# Minibinder design against flavin reductase

The target was flavin reductase from a Microbacteriaceae bacterium.

Target sequence: MEHITDTTEALKAAFRRHASGVCLITMNDPEGNPVGFTATSVTSLGSDPALASFNVARGASSWPALAVAEYVSIQMLNESSLPLAIRMSQDHTQRFTPKDWFREEKTNLPIFEKINAALICKVIARYEVEKNAVVVVEILEGLFAEELPSLLYHQRGYVVPGDRIS

Starting binder sequence: DDDYDDFFDDDDYDSNQLKSLIYWLDNNDDVDEDDLIDIFSFLRSYYNKILSDPDGRKDPEAWRLFFEAADKVLDAADAYLRRELRRQ

The two are predicted to dock like this:
Amino acid sequence: MEHITDTTEALKAAFRRHASGVCLITMNDPEGNPVGFTATSVTSLGSDPALASFNVARGASSWPALAVAEYVSIQMLNESSLPLAIRMSQDHTQRFTPKDWFREEKTNLPIFEKINAALICKVIARYEVEKNAVVVVEILEGLFAEELPSLLYHQRGYVVPGDRIS
Amino acid sequence: DDDYDDFFDDDDYDSNQLKSLIYWLDNNDDVDEDDLIDIFSFLRSYYNKILSDPDGRKDPEAWRLFFEAADKVLDAADAYLRRELRRQ
């Protein structure tokens, strides 16, 4: 078994081997402009109350909006979402230029069309750690579309699930 | 760039995304206008990155990926335009 003692390299090498679901996080800035990004750190935190969490760099373009947002959405991506996932990981000034999204009625959150599900969430905590943060949210509502195979990120590339083992 | 939460090694990120797009285009027959806009924008960005980097301009693999992706994009765009003309 190979040993890697450089902690940054060990982190990167290990997480390349870890498959992750690809999601979008969306919100509005204080002026009501849409903000969002592609995320692979979304996880369920508990079911009573219904909680989830995700990570963000505090130097990211989305952080000023996220730091004060009351509501965010978490959107589960699928195989049809690849161009969208790429756009939402790139130049933040171009992320919402296409008209492939709408505003959710109660919270005004941006919701994209090519997704499996969207969770409408209230931010309940932000835990700042060094140059990053963990954001904890409470689920208020879910919107569900016709499901397609999930979009995953693995070995520095986007993939979809293979055959079921069982 | 600046916004996704835990992607590490971004030295090869653009080329890996291009490989994913090539596969995606090979497996999707019904690429729509919104997808084409996104894909053209990304392909343009990748092309400009190759041209702006003297080492990238001499990299045969970077150019091979670009031309393979461009070929797939042209086919998808042609198919889209033919569908739009039939609708009219």

All structures and outcomes here were computed by structure prediction, and none was measured in a lab.

## 1. Positions 4 and 28

The first step modeled Y to P at position 4 and N to Y at position 28, which appeared to enhance binding. The binder's Y4 had rested on target T38 and S89, whereas proline only grazed target N55, A57 and A60. Binder N28 had no steady partner, but tyrosine lay against target E79 and S80. That added surface may have helped, though neither substitution was tested alone. This became the current lead.

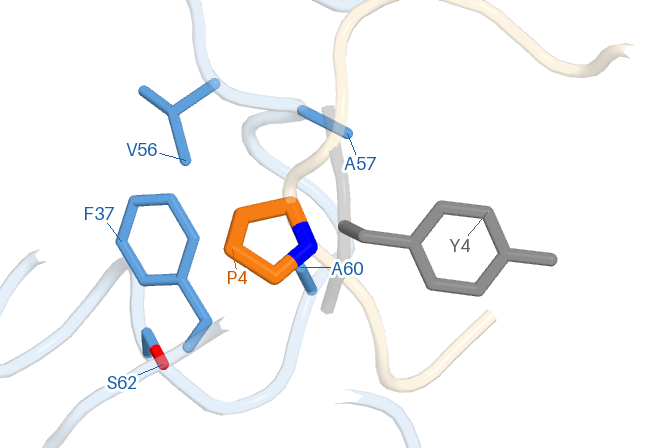
Y to P at position 4 near target F37, A57 and A60, with the old binder laid onto the new pose (old side chain gray, new orange, target blue). The close-ups each come from a single predicted structure, whose polar contacts are dashed; the text counts only contacts that most of the models share.

## 2. Positions 17, 27 and 41

Next came Q to T at position 17, N to R at position 27 and S to N at position 41, predicted to help binding. The shorter T17 in the binder's first helix still touched target I86 but gave up hydrogen bonds to target S89 and Q90. The other two positions had no steady contact before or after. Binder Y13 gained packing with target Y158, but the contacts did not clearly explain the improvement. All three were carried forward.

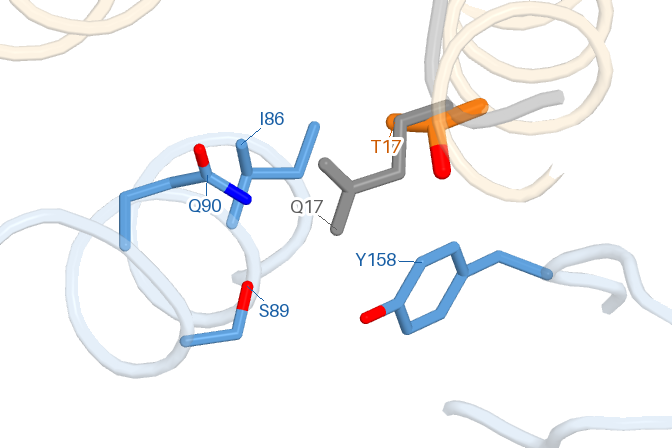
Q to T at position 17 near target I86, S89, Q90 and Y158.

## 3. Positions 5, 7 and 42

Changing D to Y at position 5, F to I at position 7 and F to L at position 42 sharply decreased predicted affinity. The binder's loop residue D5 had contacted target F37 and A57, while tyrosine only brushed target T40, and binder I7 touched nothing steadily. In the second helix, binder L42 kept target I86 but lost Q90, which the larger ring had reached. The pose shifted too, so no single cause stood out. The current lead stayed.

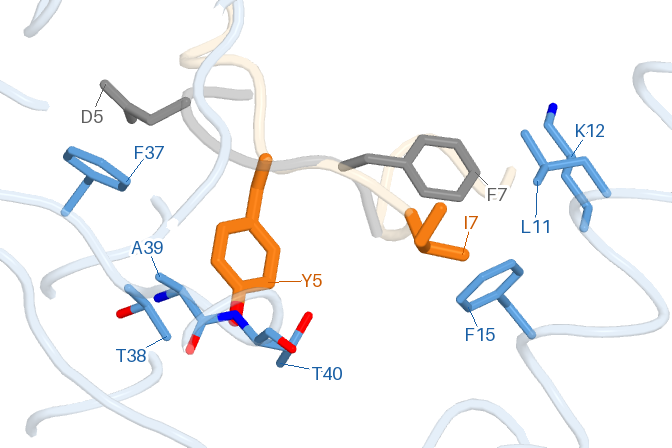
D to Y at position 5 and F to I at position 7 near target F15, F37 and T40.

## 4. Positions 3 and 35

According to the prediction, the variant with D to N at position 3 and D to E at position 35 bound worse than the current lead. Binder N3 sat more loosely against target G59 than aspartate had. Binder E35 preserved both the packing on target P83 and the salt bridge to target K114. These small differences did not account for the decline, and the pair was dropped.

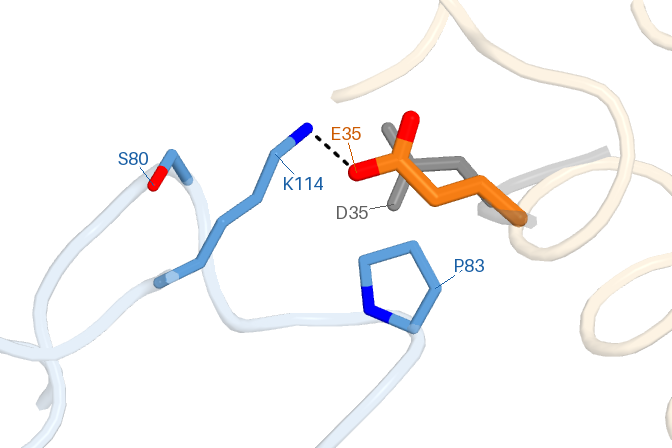
D to E at position 35 near target S80, P83 and K114.

## 5. Positions 13, 21 and 38

Y to D at position 13, L to S at position 21 and D to K at position 38 likely disfavored complex formation strongly. The variant could not be placed with confidence and was discarded. Binder Y13 had packed against target Y153 and Y158, and binder L21 against target L82 and I86, surfaces that small polar residues would cover poorly. Lysine also put a positive charge where binder D38 had paired with target R87. Any of these could have contributed.

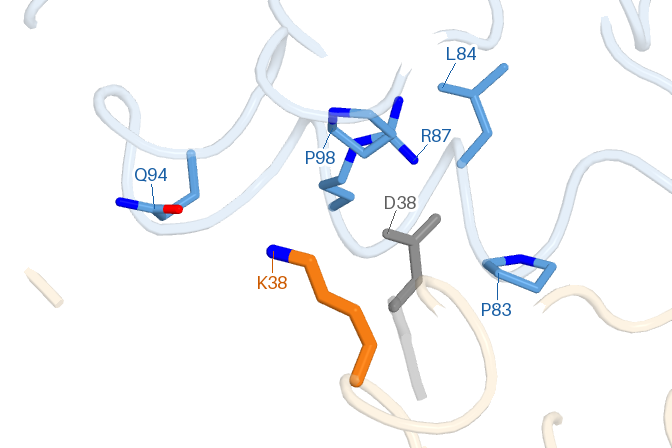
D to K at position 38 near target P83, R87 and Q94.

## 6. Positions 13 and 24

When introduced together, Y to T at position 13 and W to Q at position 24 severely impaired predicted binding. Binder T13 lost tyrosine's hydrogen bonds to target S89 and Y158 and scarcely reached target Y153. Binder Q24 retained the hydrogen bond to the backbone of target E79 and contact with L82 and P83, but lost S80. Removing two large rings probably left too little surface buried. Neither substitution was kept.

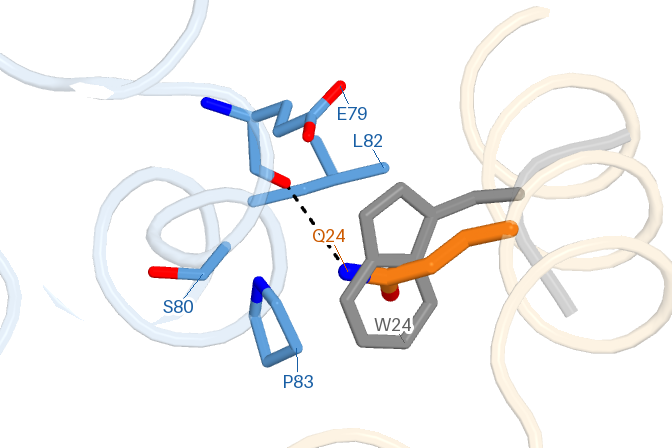
W to Q at position 24 near target E79, S80, L82 and P83.

## 7. Positions 6, 10 and 12

This step modeled D to R at position 6, D to T at position 10 and D to A at position 12, which appeared to leave binding about the same. Binder D6 had hydrogen-bonded to target T40 and S41. Arginine did not, but neighboring binder D5 took over both partners, suggesting an adaptable loop. Binder positions 10 and 12 made at most glancing contact before and after. The current lead was unchanged.

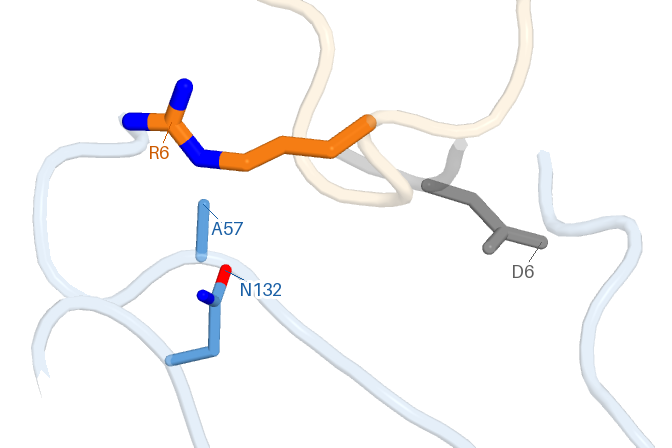
D to R at position 6 near target A57 and N132, with the old binder laid onto the new pose.

## 8. Positions 7, 9 and 28

F to P at position 7, D to Y at position 9 and Y to N at position 28 made little difference to predicted binding. Binder P7 settled against target N55, V56 and N132, where phenylalanine had only skimmed target T40. Binder Y9 forfeited a salt bridge to target R16, and binder N28 left target E79 and S80. Gains and losses may have canceled, or the lost contacts may have mattered little. Nothing was carried forward.

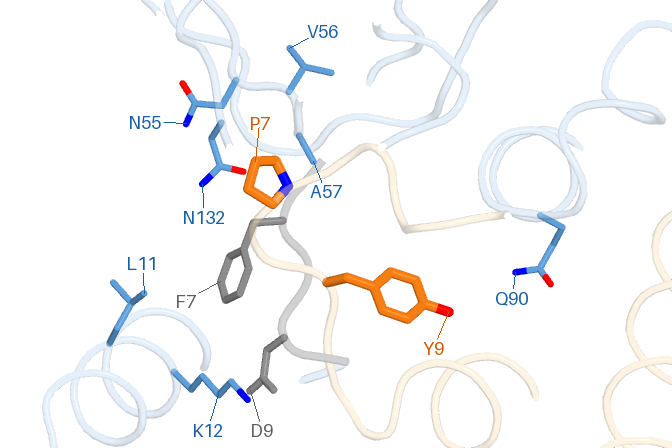
F to P at position 7 and D to Y at position 9 near target K12, N55, V56 and N132.

## 9. Positions 5, 6 and 28

Changing D to P at position 5, D to Y at position 6 and Y to W at position 28 did not appreciably alter predicted affinity. Binder P5, which has no backbone NH, lost the hydrogen bond to target A57 and lay along target T38, A39 and T40. Binder Y6 traded hydrogen bonds for packing on target N132. Binder W28 covered the same target residues as tyrosine, so the larger ring seemed to add little. The current lead remained.

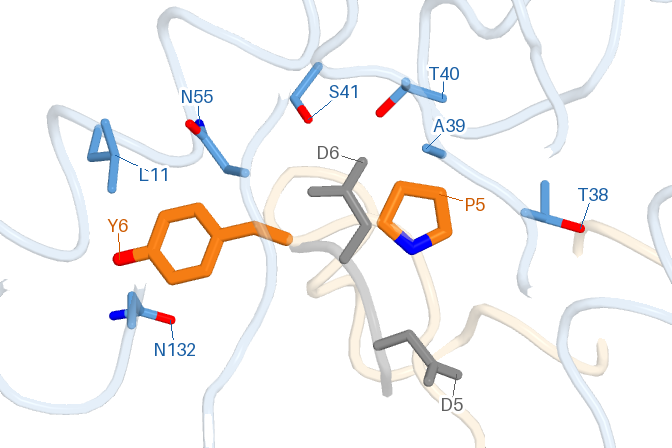
D to Y at position 6 and D to P at position 5 near target T38, A39, T40 and N132.

## 10. Positions 9 and 34

The variant with D to E at position 9 and D to S at position 34 was predicted to bind much like the current lead. Despite keeping its charge, binder E9 lost the salt bridge to target R16, which again looked dispensable. Binder S34, in the second helix, only brushed target R87, P98 and D100, and the aspartate had been similarly peripheral. The pair was not adopted.

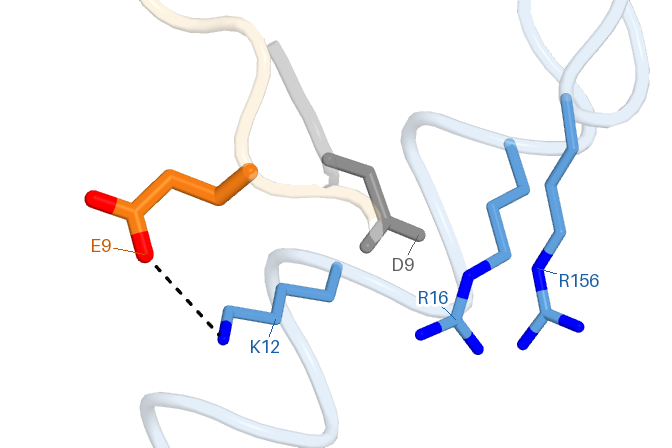
D to E at position 9 near target K12, R16 and R156.

## 11. Positions 9, 34 and 38

D to Q at position 9, D to S at position 34 and D to A at position 38 likely favored complex formation. Binder Q9 let go of target R16, and binder D10 took over that salt bridge. Binder S34 now packed against target P98 and hydrogen-bonded to target D100. Binder A38 lost the salt bridge to target R87 but still touched it and P83.

Removing negative charge near target D100 may have let the second helix sit closer. S34 had brought no gain in step 10, so any benefit from it probably depended on the accompanying substitutions. This became the current lead.

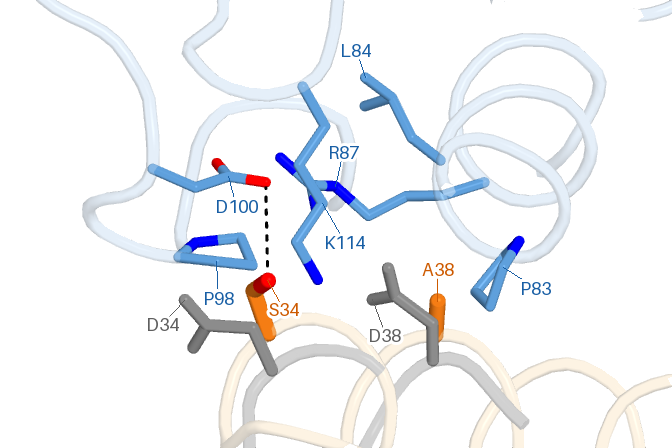
D to A at position 38 and D to S at position 34 near target P83, R87, P98 and D100.

## 12. Positions 3 and 20

Introduced together, D to N at position 3 and S to A at position 20 had essentially no effect on predicted binding. Binder position 3 went from a faint contact with target A60 to no steady one. Binder S20 had packed against target Y158, and alanine touched it more lightly, suggesting the hydroxyl was not essential. The current lead stayed.

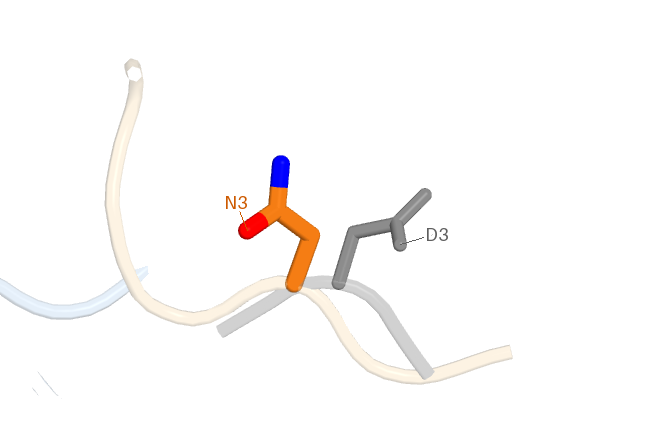
D to N at position 3, with no target residue close enough to be drawn.

## 13. Positions 3, 5 and 12

Modeling D to N at position 3, D to P at position 5 and D to E at position 12 appeared to impair binding. Binder N3 remained peripheral, P5 lost the hydrogen bonds to target T40, and E12 lost the salt bridge to target R156. The pose shifted, and binder Y13 lost its packing on target Y153 and its hydrogen bond to Y158. Since N3 and P5 had each been tolerated before, E12 or the combination may have been responsible. The variant was dropped.

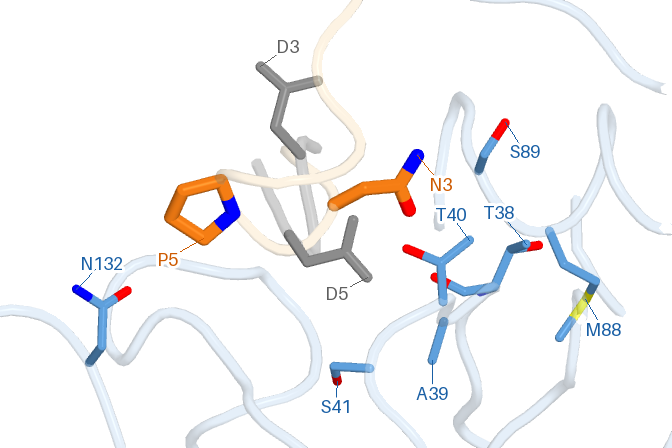
D to P at position 5 and D to N at position 3 near target T40, S89 and N132.

## 14. Positions 3, 6 and 47

D to N at position 3, D to G at position 6 and Y to L at position 47 left predicted binding about where it was. Binder N3 only grazed target T38. Binder D6 had no steady contact in the current lead, while glycine made a backbone hydrogen bond to target T40. Binder position 47 had no steady partner either way, so little was at stake. None was kept.

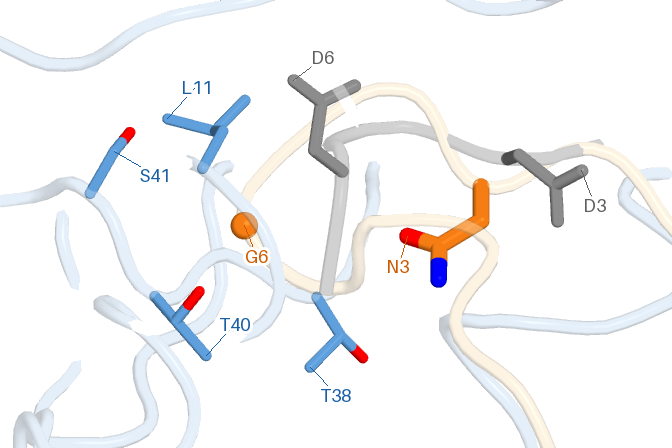
D to N at position 3 and D to G at position 6 near target T38, T40 and S41.

## 15. Positions 5, 20 and 35

Changing D to P at position 5, S to A at position 20 and D to E at position 35 did not noticeably alter predicted affinity. Binder P5 again lost the hydrogen bonds to target T40, and binder A20 eased off target Y158. Binder E35 kept the salt bridge to target K114, so either acid could apparently reach it. The current lead was retained.

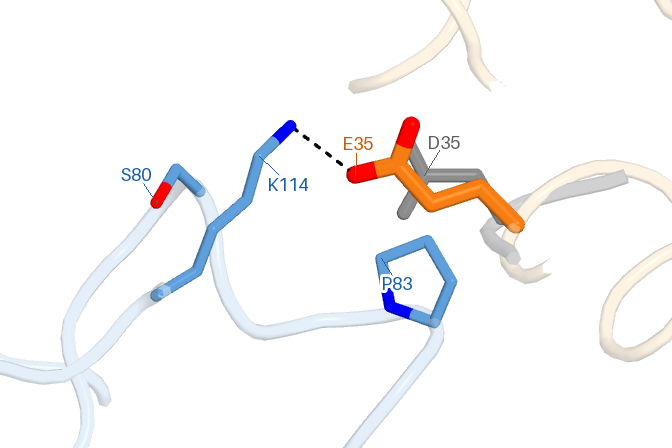
D to E at position 35 beside target S80, P83 and K114.

## 16. Positions 2, 10 and 35

According to the prediction, D to G at position 2, D to E at position 10 and D to N at position 35 gave weaker binding than the current lead. Binder G2 lost a hydrogen bond to target S61 and a salt bridge to target R95. Neutral binder N35 stayed on target P83 but lost the salt bridge to K114. Binder E10 paired with target R156 as well as R16, which apparently did not compensate. The variant was set aside.

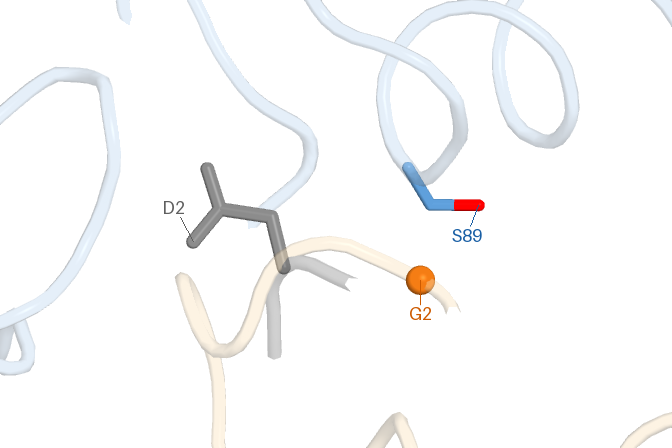
D to G at position 2 near target S89, with the old binder laid onto the new pose.

## 17. Positions 7, 21 and 24

F to D at position 7, L to Y at position 21 and W to Y at position 24 likely disfavored complex formation heavily. No reliable pose emerged, and the current lead stood. Aspartate removed the binder ring that had lain against target T40 and Y153. Tyrosine may have been too bulky for binder L21's place against target L82 and I86, and a poor match for binder W24's broad ring. These effects could not be separated.

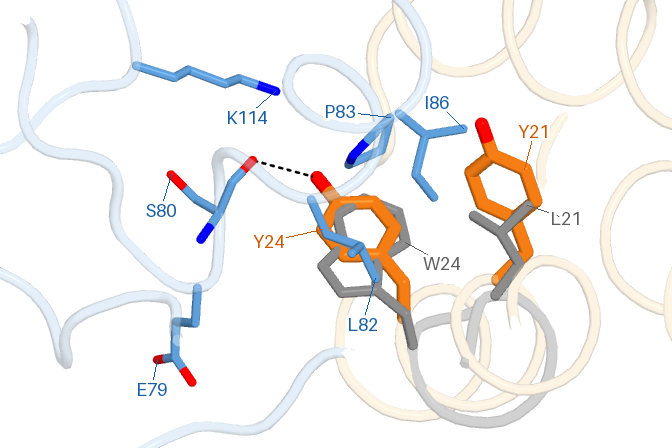
W to Y at position 24 and L to Y at position 21 near target E79, L82, P83 and I86.

## What the predictions favored for this target

The best design came from step 11 and also carried the substitutions of steps 1 and 2. It was predicted to bind far better than the start, with a confidently modeled interface.

Final binder sequence: DDDPDDFFQDDDYDSNTLKSLIYWLDRYDDVDESDLIAIFNFLRSYYNKILSDPDGRKDPEAWRLFFEAADKVLDAADAYLRRELRRQ

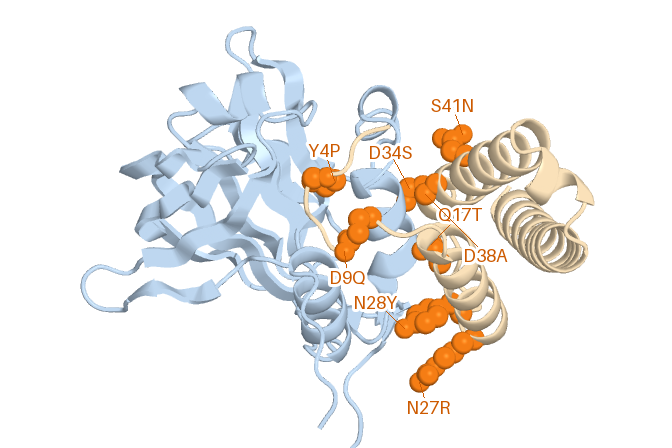
The final complex, with the target pale blue, the binder pale orange and side chains that differ from the start as orange spheres.

The predictions favored a hydrophobic face against target L82, P83 and I86, supplied by binder L21, W24, I39 and F42. They also favored a hydrogen-bonding aromatic, binder Y13, against target S89, Y153 and Y158. Every variant that replaced Y13, L21, W24 or F42 fared far worse, although none was changed alone.

Around that core, the best design placed binder acids D2, D12 and D35 opposite target R95, R156 and K114, and small neutral residues at binder positions 34 and 38 near target P98, D100 and R87. The binder's N-terminal loop often rearranged and tolerated many substitutions, as did positions 20 and 28. The main things to avoid, on these predictions, were shrinking or reshaping the core side chains and removing acids whose salt bridges nothing else replaced.